The target is a DUF695 domain-containing protein from Sphingomonas, possibly a single domain of it. Its binding site joins a sheet surface, where hydrophobic and charged side chains mingle, to a helix and nearby loops. The binder is a nanobody, numbered sequentially rather than by an antibody scheme. All structures, and all verdicts on whether binding rises, falls or holds, come from computation rather than measurement.

Target sequence: MSDVGPDADGWLFLTSAAGETPIIARVRAQPPSEVEREENPDLVVIRWPFEAEAGAFPGEDLLAEMTAFEEQLFAAMDHDGWGTGVAVITANGAREWRIYTQDFERFQEGLNEALAGAAPYPLEFATFEDPDWTAYTELTRGTA

Starting nanobody: EVQLVESGGGLVQAGGSLRLSCVASGIRSPLYGMAWYRQPPGNERDWVATINNSNTNYADSVKGRFTVSRDNAKNTLYLQMNSLEPEDTATYYCWDHLFMIWGQGTLVTVSS

The two are predicted to dock like this:
Amino acid sequence: MSDVGPDADGWLFLTSAAGETPIIARVRAQPPSEVEREENPDLVVIRWPFEAEAGAFPGEDLLAEMTAFEEQLFAAMDHDGWGTGVAVITANGAREWRIYTQDFERFQEGLNEALAGAAPYPLEFATFEDPDWTAYTELTRGTA
Amino acid sequence: EVQLVESGGGLVQAGGSLRLSCVASGIRSPLYGMAWYRQPPGNERDWVATINNSNTNYADSVKGRFTVSRDNAKNTLYLQMNSLEPEDTATYYCWDHLFMIWGQGTLVTVSS
Repeated sequence: MSDVGPDADGWLFLTSAAGETPIIARVRAQPPSEVEREENPDLVVIRWPFEAEAGAFPGEDLLAEMTAFEEQLFAAMDHDGWGTGVAVITANGAREWRIYTQDFERFQEGLNEALAGAAPYPLEFATFEDPDWTAYTELTRGTA
Repeated sequence: EVQLVESGGGLVQAGGSLRLSCVASGIRSPLYGMAWYRQPPGNERDWVATINNSNTNYADSVKGRFTVSRDNAKNTLYLQMNSLEPEDTATYYCWDHLFMIWGQGTLVTVSS
């Protein structure tokens, strides 16, 4: 996974090497404190599958929908504090938002409230206990 | 630290079989999505097979000959390779999607 440099807003932009399966990612640059890890031991992966053709990236209309979802998600988490986004990964016919949270029930309540009244998005969810934030730190290995 | 360690590669005659293993260590939850890739000598890394939950997918070149499976109790991914051909000669790599990491690879050589 190649690093293309830090974003001015605290995100790293990472891409796969030429000739590999295409992966495009934004990953939070600032590592968590011990307190942040202890308070946010659960990882939620929100997955939005899409039909990928030759490219690994969504088309313009689909990207606009994904962007609208992402803006709602991050704004609500930032405002109400029920989760913190650490990565957005586009690969293998899906886009994923990776979030650490205090617990899944709090996350579900917050997300449902944030998306109230919006058209349903085609989302799939997976949850993991990851108190050491290992899934995050492995994404940033080799970027230094 | 999460690590993937492949094993089971070696030299085998065409028509033979091998079973590769990939052991994940440093993981605290069930495996999410995993895959096998291979890199023939002098070529790029090619996808071979993916397992996500109970769903499996295979590259056309290996369908019917290779089977991917896993044992969550052992945190181990397997690739059963049957009816091997010289074109299957490659270094085989394990990939974990949650951690986005590669193993070190295990060499498979199929002689004619």

Initially, the binder's CDR3 loop sets Leu98, Phe99 and Met100 against the target's sheet and helix, while His97 hydrogen-bonds to target Glu96. CDR1 contributes Arg28 and Tyr32. Each mutant is compared with the parent sequence, the best design up to that point.

The mutant p.Arg28Asp + p.Asn52Ile is predicted to boost binding. In CDR1, Asp28 gives up arginine's contact with target Pro131 and its salt bridge to Asp132. In CDR2, Ile52 reaches target Arg47, where asparagine had no lasting partner, and binder Ser29, Tyr32 and Tyr37 gain packing. These additions may outweigh the lost ion pair. Both mutations enter the parent sequence.

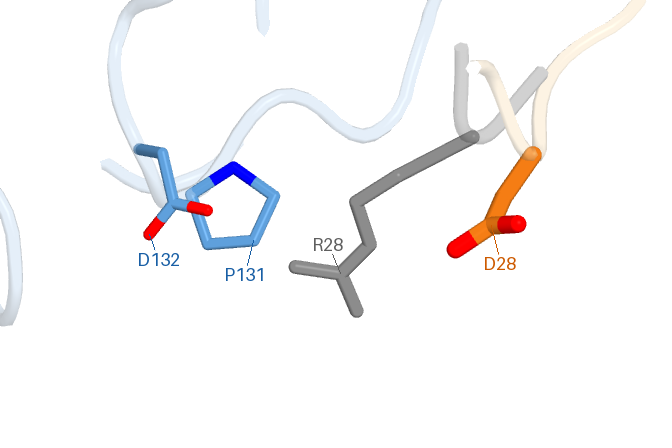
The p.Arg28Asp mutation near Pro131 and Asp132, with the old side chain gray, the new one orange and target residues blue. Here and below, any dashes link polar atoms that lie close in one sampled model; the discussion ignores those that don't recur across predictions.

With p.Phe99Met + p.Ile101Pro, the modelled interaction gets much weaker, and no reliable complex emerges. Phe99 had rested against Thr134, Ala135 and Glu138 of the target helix, while Ile101 only grazed Glu138. Methionine lacks the broad ring, and proline may distort the base of CDR3.

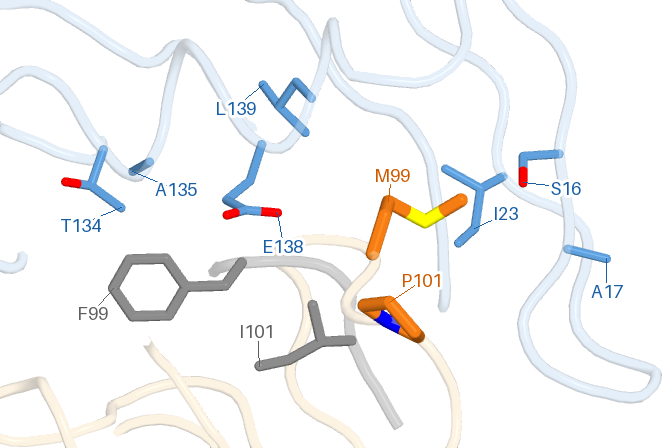
The p.Phe99Met + p.Ile101Pro mutant laid onto the parent's pose, near target Ile23, Thr134, Ala135 and Glu138.

Combining p.Asp28Lys + p.Ser29Asn + p.Ser54Gly + p.Phe99Tyr leaves predicted binding about level. Lys28 merely brushes target Asp132, and position 54 stays clear of the target. Asn29 keeps serine's contact with target Phe128 and adds a hydrogen bond to the Glu129 backbone. Tyr99 covers the same helix residues as phenylalanine, so the extra hydroxyl appears tolerated. The parent sequence stands.

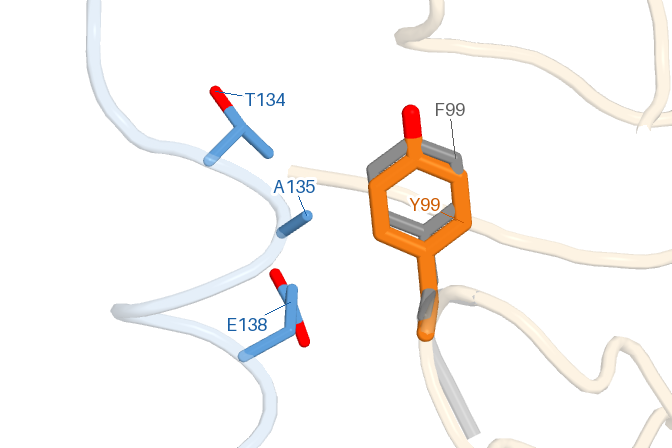
The p.Phe99Tyr mutation beside target Thr134, Ala135 and Glu138.

The pair p.Tyr32Lys + p.Leu98Val is predicted to diminish binding sharply, leaving the binder's placement uncertain. Tyr32 had covered target Val45, Ala126 and Phe128 and hydrogen-bonded to Glu96, and Leu98 had nestled against Leu43, Phe128 and Ala135. A flexible cation and a shorter branched residue probably fill this greasy patch poorly.

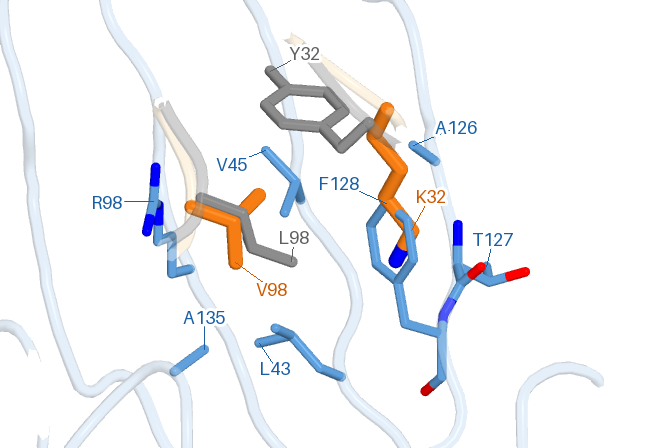
The p.Tyr32Lys + p.Leu98Val mutant laid onto the parent's pose, near target Leu43, Val45, Ala126 and Phe128.

For p.Tyr32Asp + p.Ile101Tyr, modelled binding falls steeply and no dependable arrangement is found. Aspartate would remove the ring from target Phe128 and bring negative charge toward Glu96. That seems a likelier cause than replacing the peripheral Ile101, although the two are not separated.

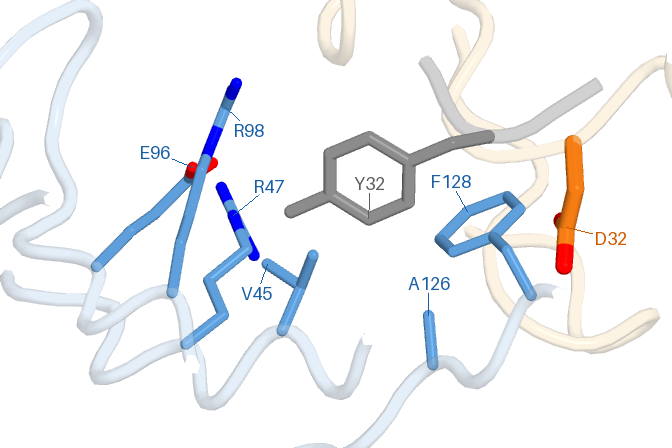
The p.Tyr32Asp mutation among target Val45, Glu96, Ala126 and Phe128.

The modelled interaction of p.Leu98Asp + p.Phe99Tyr is far weaker, with no trustworthy docking. Since Tyr99 was accommodated earlier, suspicion falls on Asp98. A carboxylate is costly to strip of water, and the hydrophobic target residues that surrounded leucine offer little compensation, even with target Arg98 nearby.

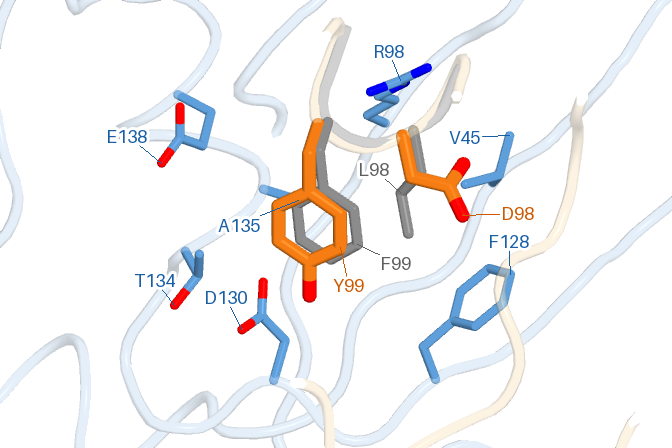
The p.Leu98Asp + p.Phe99Tyr mutant laid onto the parent's pose, near target Arg98, Phe128 and Ala135.

Likewise, p.Pro30Ile + p.Leu98Asp is predicted to diminish binding greatly, and the complex is ill-defined. Pro30 in CDR1 had only skimmed target Phe128, though it may help shape its loop. The same result with a different companion strengthens the case against aspartate at binder position 98.

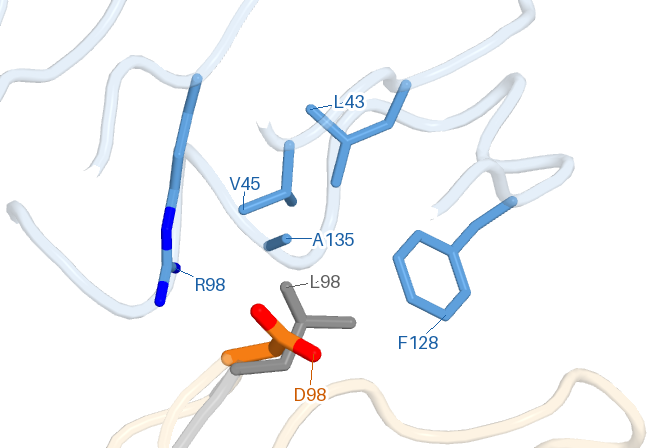
The p.Leu98Asp mutation laid onto the parent's pose, beside target Leu43, Phe128 and Ala135.

With p.Ile52Gln + p.Asn53Tyr + p.Leu98Ala + p.Met100Val, predicted binding drops heavily and the binder finds no settled position. The CDR2 mutations replace residues that touched target Arg47 and hydrogen-bonded to Glu124. In CDR3, alanine shortens Leu98, and valine shortens the methionine that reached target Ile23, Ile89 and Leu139. Underfilled hydrophobic space is a plausible explanation.

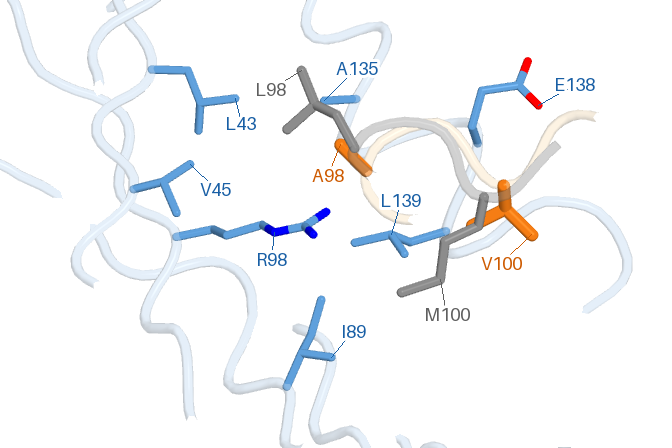
The p.Leu98Ala and p.Met100Val mutations near target Leu43, Ile89, Ala135 and Leu139.

The modelled interaction gets stronger with p.Ser29Asn + p.Gly33Glu. Asn29 again adds a hydrogen bond to the target's Glu129 backbone. Glu33 bonds to target Asn92, where glycine had no stable contact, despite lying near the like-charged Glu96. Binder Tyr32 loses its hold on Glu96 and Asn53 its bond to Glu124, while framework Arg45 gains a main-chain bond with target Glu20. The exchange appears favorable overall, and this mutant becomes the parent sequence.

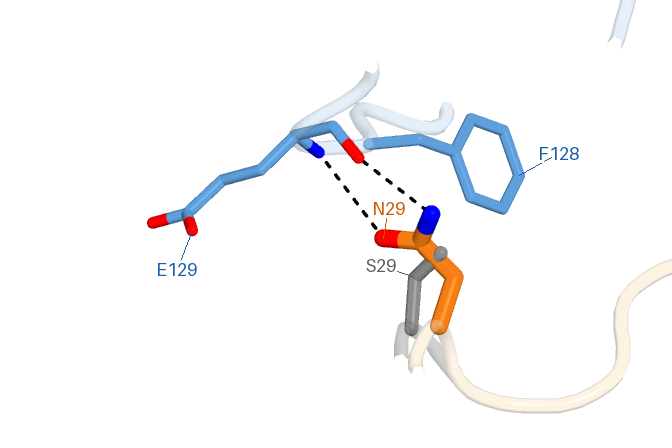
The p.Ser29Asn mutation beside target Phe128 and Glu129.

The mutant p.Tyr32Glu + p.Ile52Val + p.His97Phe + p.Met100Leu is predicted to diminish binding severely, with no credible complex. Phenylalanine cannot reproduce the side-chain hydrogen bond from His97 to target Glu96, and glutamate puts charge where Tyr32 met Val45, Ala126 and Phe128. Either could outweigh the two milder hydrophobic swaps.

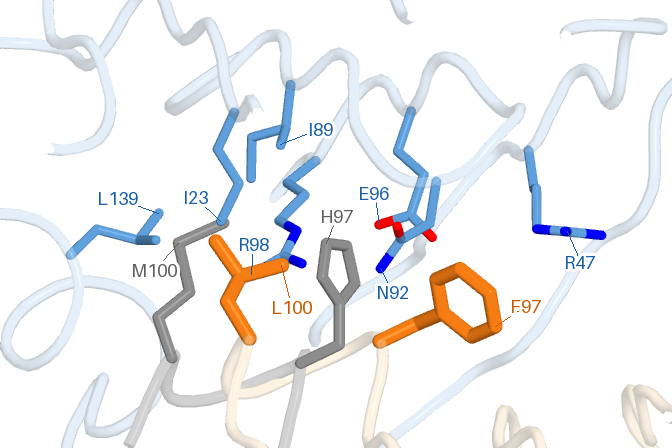
The p.His97Phe and p.Met100Leu mutations near target Ile23, Ile89, Glu96 and Leu139.

For p.Glu33Tyr + p.His97Pro, the modelled interaction gets far weaker and its geometry is unresolved. Tyrosine replaces the glutamate bonded to target Asn92. Proline removes histidine's link to Glu96 and may also bend the main chain away from its hydrogen bond with target Arg98.

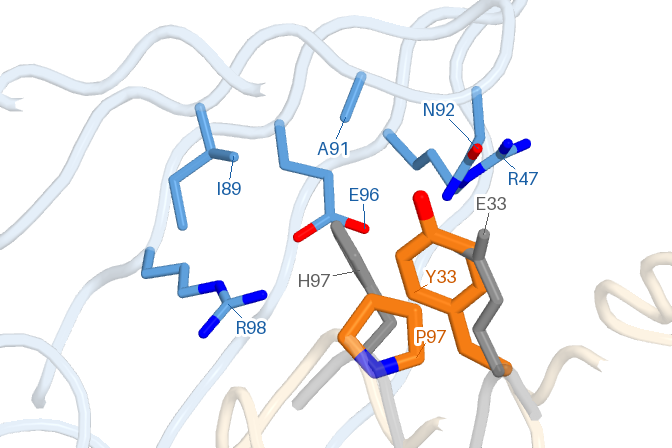
The p.Glu33Tyr and p.His97Pro mutations near target Asn92, Glu96 and Arg98.

A large loss of predicted binding follows p.Tyr32His + p.Phe99Gln, which cannot be placed with confidence. Histidine offers target Phe128 a smaller, more polar ring, and glutamine offers the helix no ring at all. Both probably sacrifice nonpolar contact.

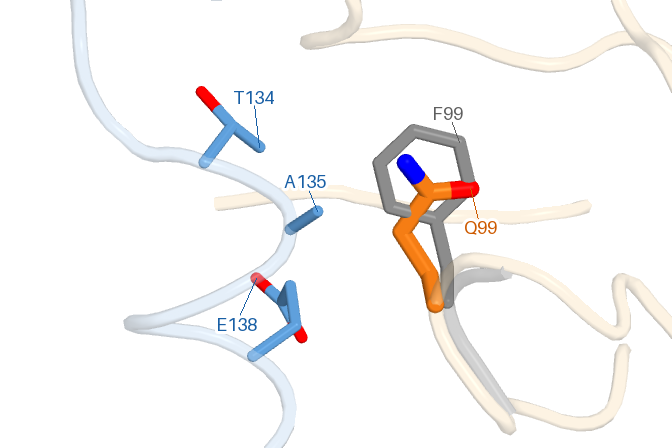
The p.Phe99Gln mutation beside target Thr134, Ala135 and Glu138.

The set p.Ile52Trp + p.Leu98Phe + p.Phe99Lys + p.Met100Ile is predicted to diminish binding drastically, yielding no convincing complex. Tryptophan adds bulk beside target Arg47, while the hydrophobic run of CDR3 is reshaped throughout. Phe98 may crowd target Phe128, Ile100 branches where methionine was slender, and any attraction between Lys99 and target Glu138 does not rescue the combination.

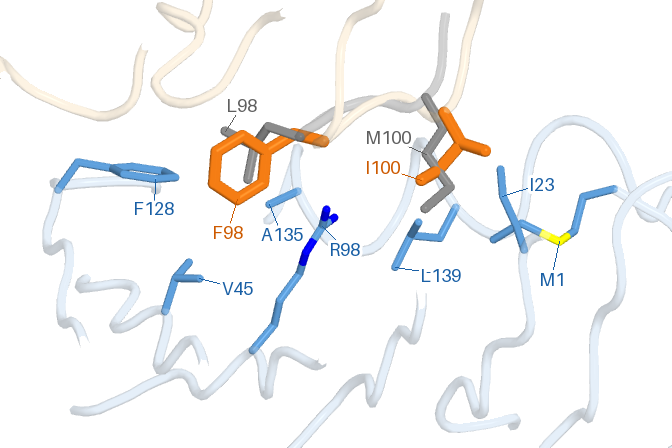
The p.Leu98Phe and p.Met100Ile mutations near target Ile23, Phe128, Ala135 and Leu139.

The set p.Asp28Arg + p.Pro30Glu + p.Asn53Gly + p.Phe99Tyr is predicted to boost binding. Arg28 recovers its contact with target Pro131 and its salt bridge to Asp132. Glu30 and Gly53 make no lasting contacts, and Tyr99 keeps Thr134 and Ala135 but leaves Glu138. Binder Glu33 also no longer sits close to target Glu96. The restored ion pair is an attractive explanation, though it is not tested alone. All four mutations join the parent sequence.

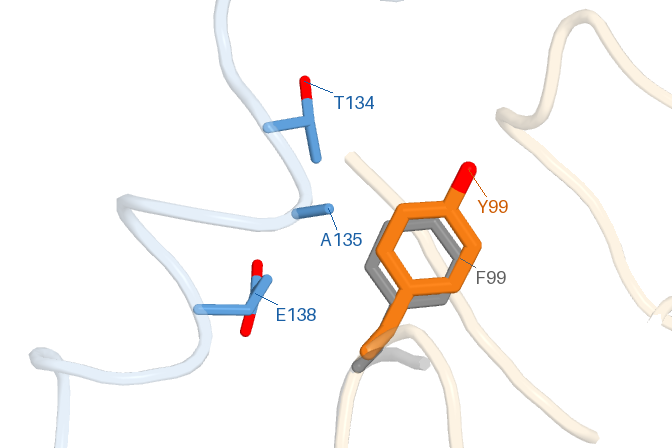
The p.Phe99Tyr mutation with target Thr134, Ala135 and Glu138.

With p.Arg28Lys + p.Asn29Ser + p.Ile52Phe + p.Met100Leu, the modelled interaction gets weaker. Lys28 retains the salt bridge but loses target Pro131, Ser29 loses the bond to Glu129, and Leu100 trades Ile89 for Met1. Framework hydrogen bonds to target Glu20 and Thr21 also disappear. Fuller contact between Phe52 and target Arg47, and new contacts at the binder's N-terminus, apparently fail to compensate.

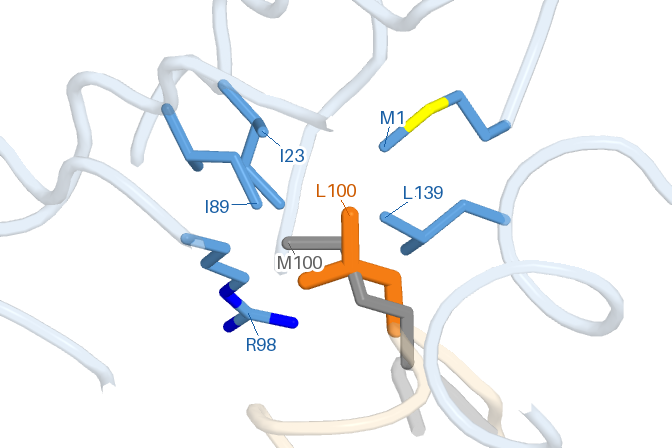
The p.Met100Leu mutation among target Met1, Ile23, Ile89 and Leu139.

For p.Arg28Trp + p.Tyr32Trp + p.Ile52Val + p.Leu98Tyr, computed binding is much reduced and the binding mode is uncertain. Trp28 cannot form the salt bridge, while Val52 trims a residue that scarcely reached the target. Trp32 and Tyr98 both enlarge side chains that met target Phe128, suggesting that shape matters here as well as hydrophobicity.

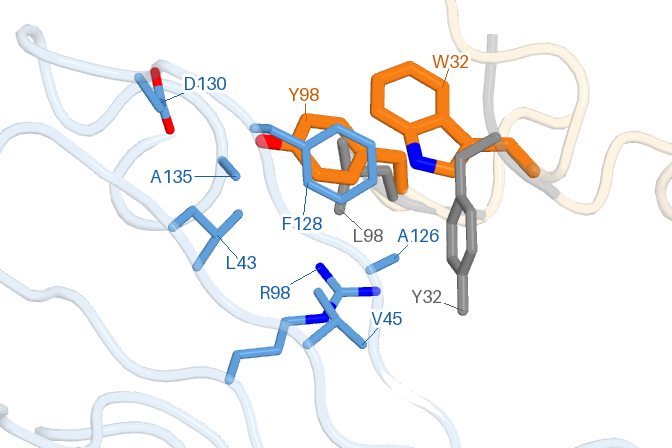
The p.Leu98Tyr and p.Tyr32Trp mutations near target Ala126, Phe128 and Ala135.

The best design overall is therefore the standing parent sequence, which differs from the start by p.Ser29Asn + p.Pro30Glu + p.Gly33Glu + p.Asn52Ile + p.Asn53Gly + p.Phe99Tyr. It is predicted to bind far better than the starting nanobody, and its modelled interface carries moderate confidence.

Final nanobody: EVQLVESGGGLVQAGGSLRLSCVASGIRNELYEMAWYRQPPGNERDWVATIIGSNTNYADSVKGRFTVSRDNAKNTLYLQMNSLEPEDTATYYCWDHLYMIWGQGTLVTVSS

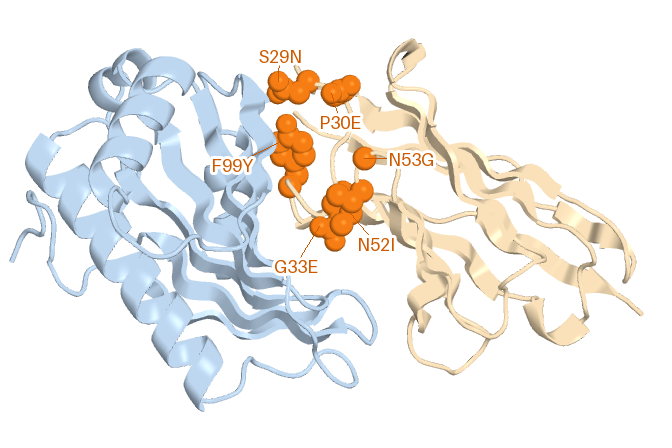
The whole final complex, with the target pale blue, the binder pale orange and side chains that differ from the start as orange spheres.

Against this target, the predictions favor a closely fitted hydrophobic center. Binder Tyr32 and Leu98 share target Phe128, phenylalanine or tyrosine at position 99 covers the helix, and Met100 reaches Ile23, Ile89 and Leu139. Polar links surround this center: binder His97 to target Glu96, the CDR3 backbone to Arg98, Asn29 to the Glu129 backbone, and Arg28 to Asp132. Framework Tyr37, Arg45 and Trp47 hold the target segment from Ala18 to Thr21.

Because mutations always came in groups, individual preferences remain inferences. Still, the predictions favor keeping variation to peripheral positions such as 30 and 53. They disfavor charged, smaller or bulkier replacements at binder positions 32 and 98, and the loss of histidine at 97, the aromatic ring at 99 or methionine at 100.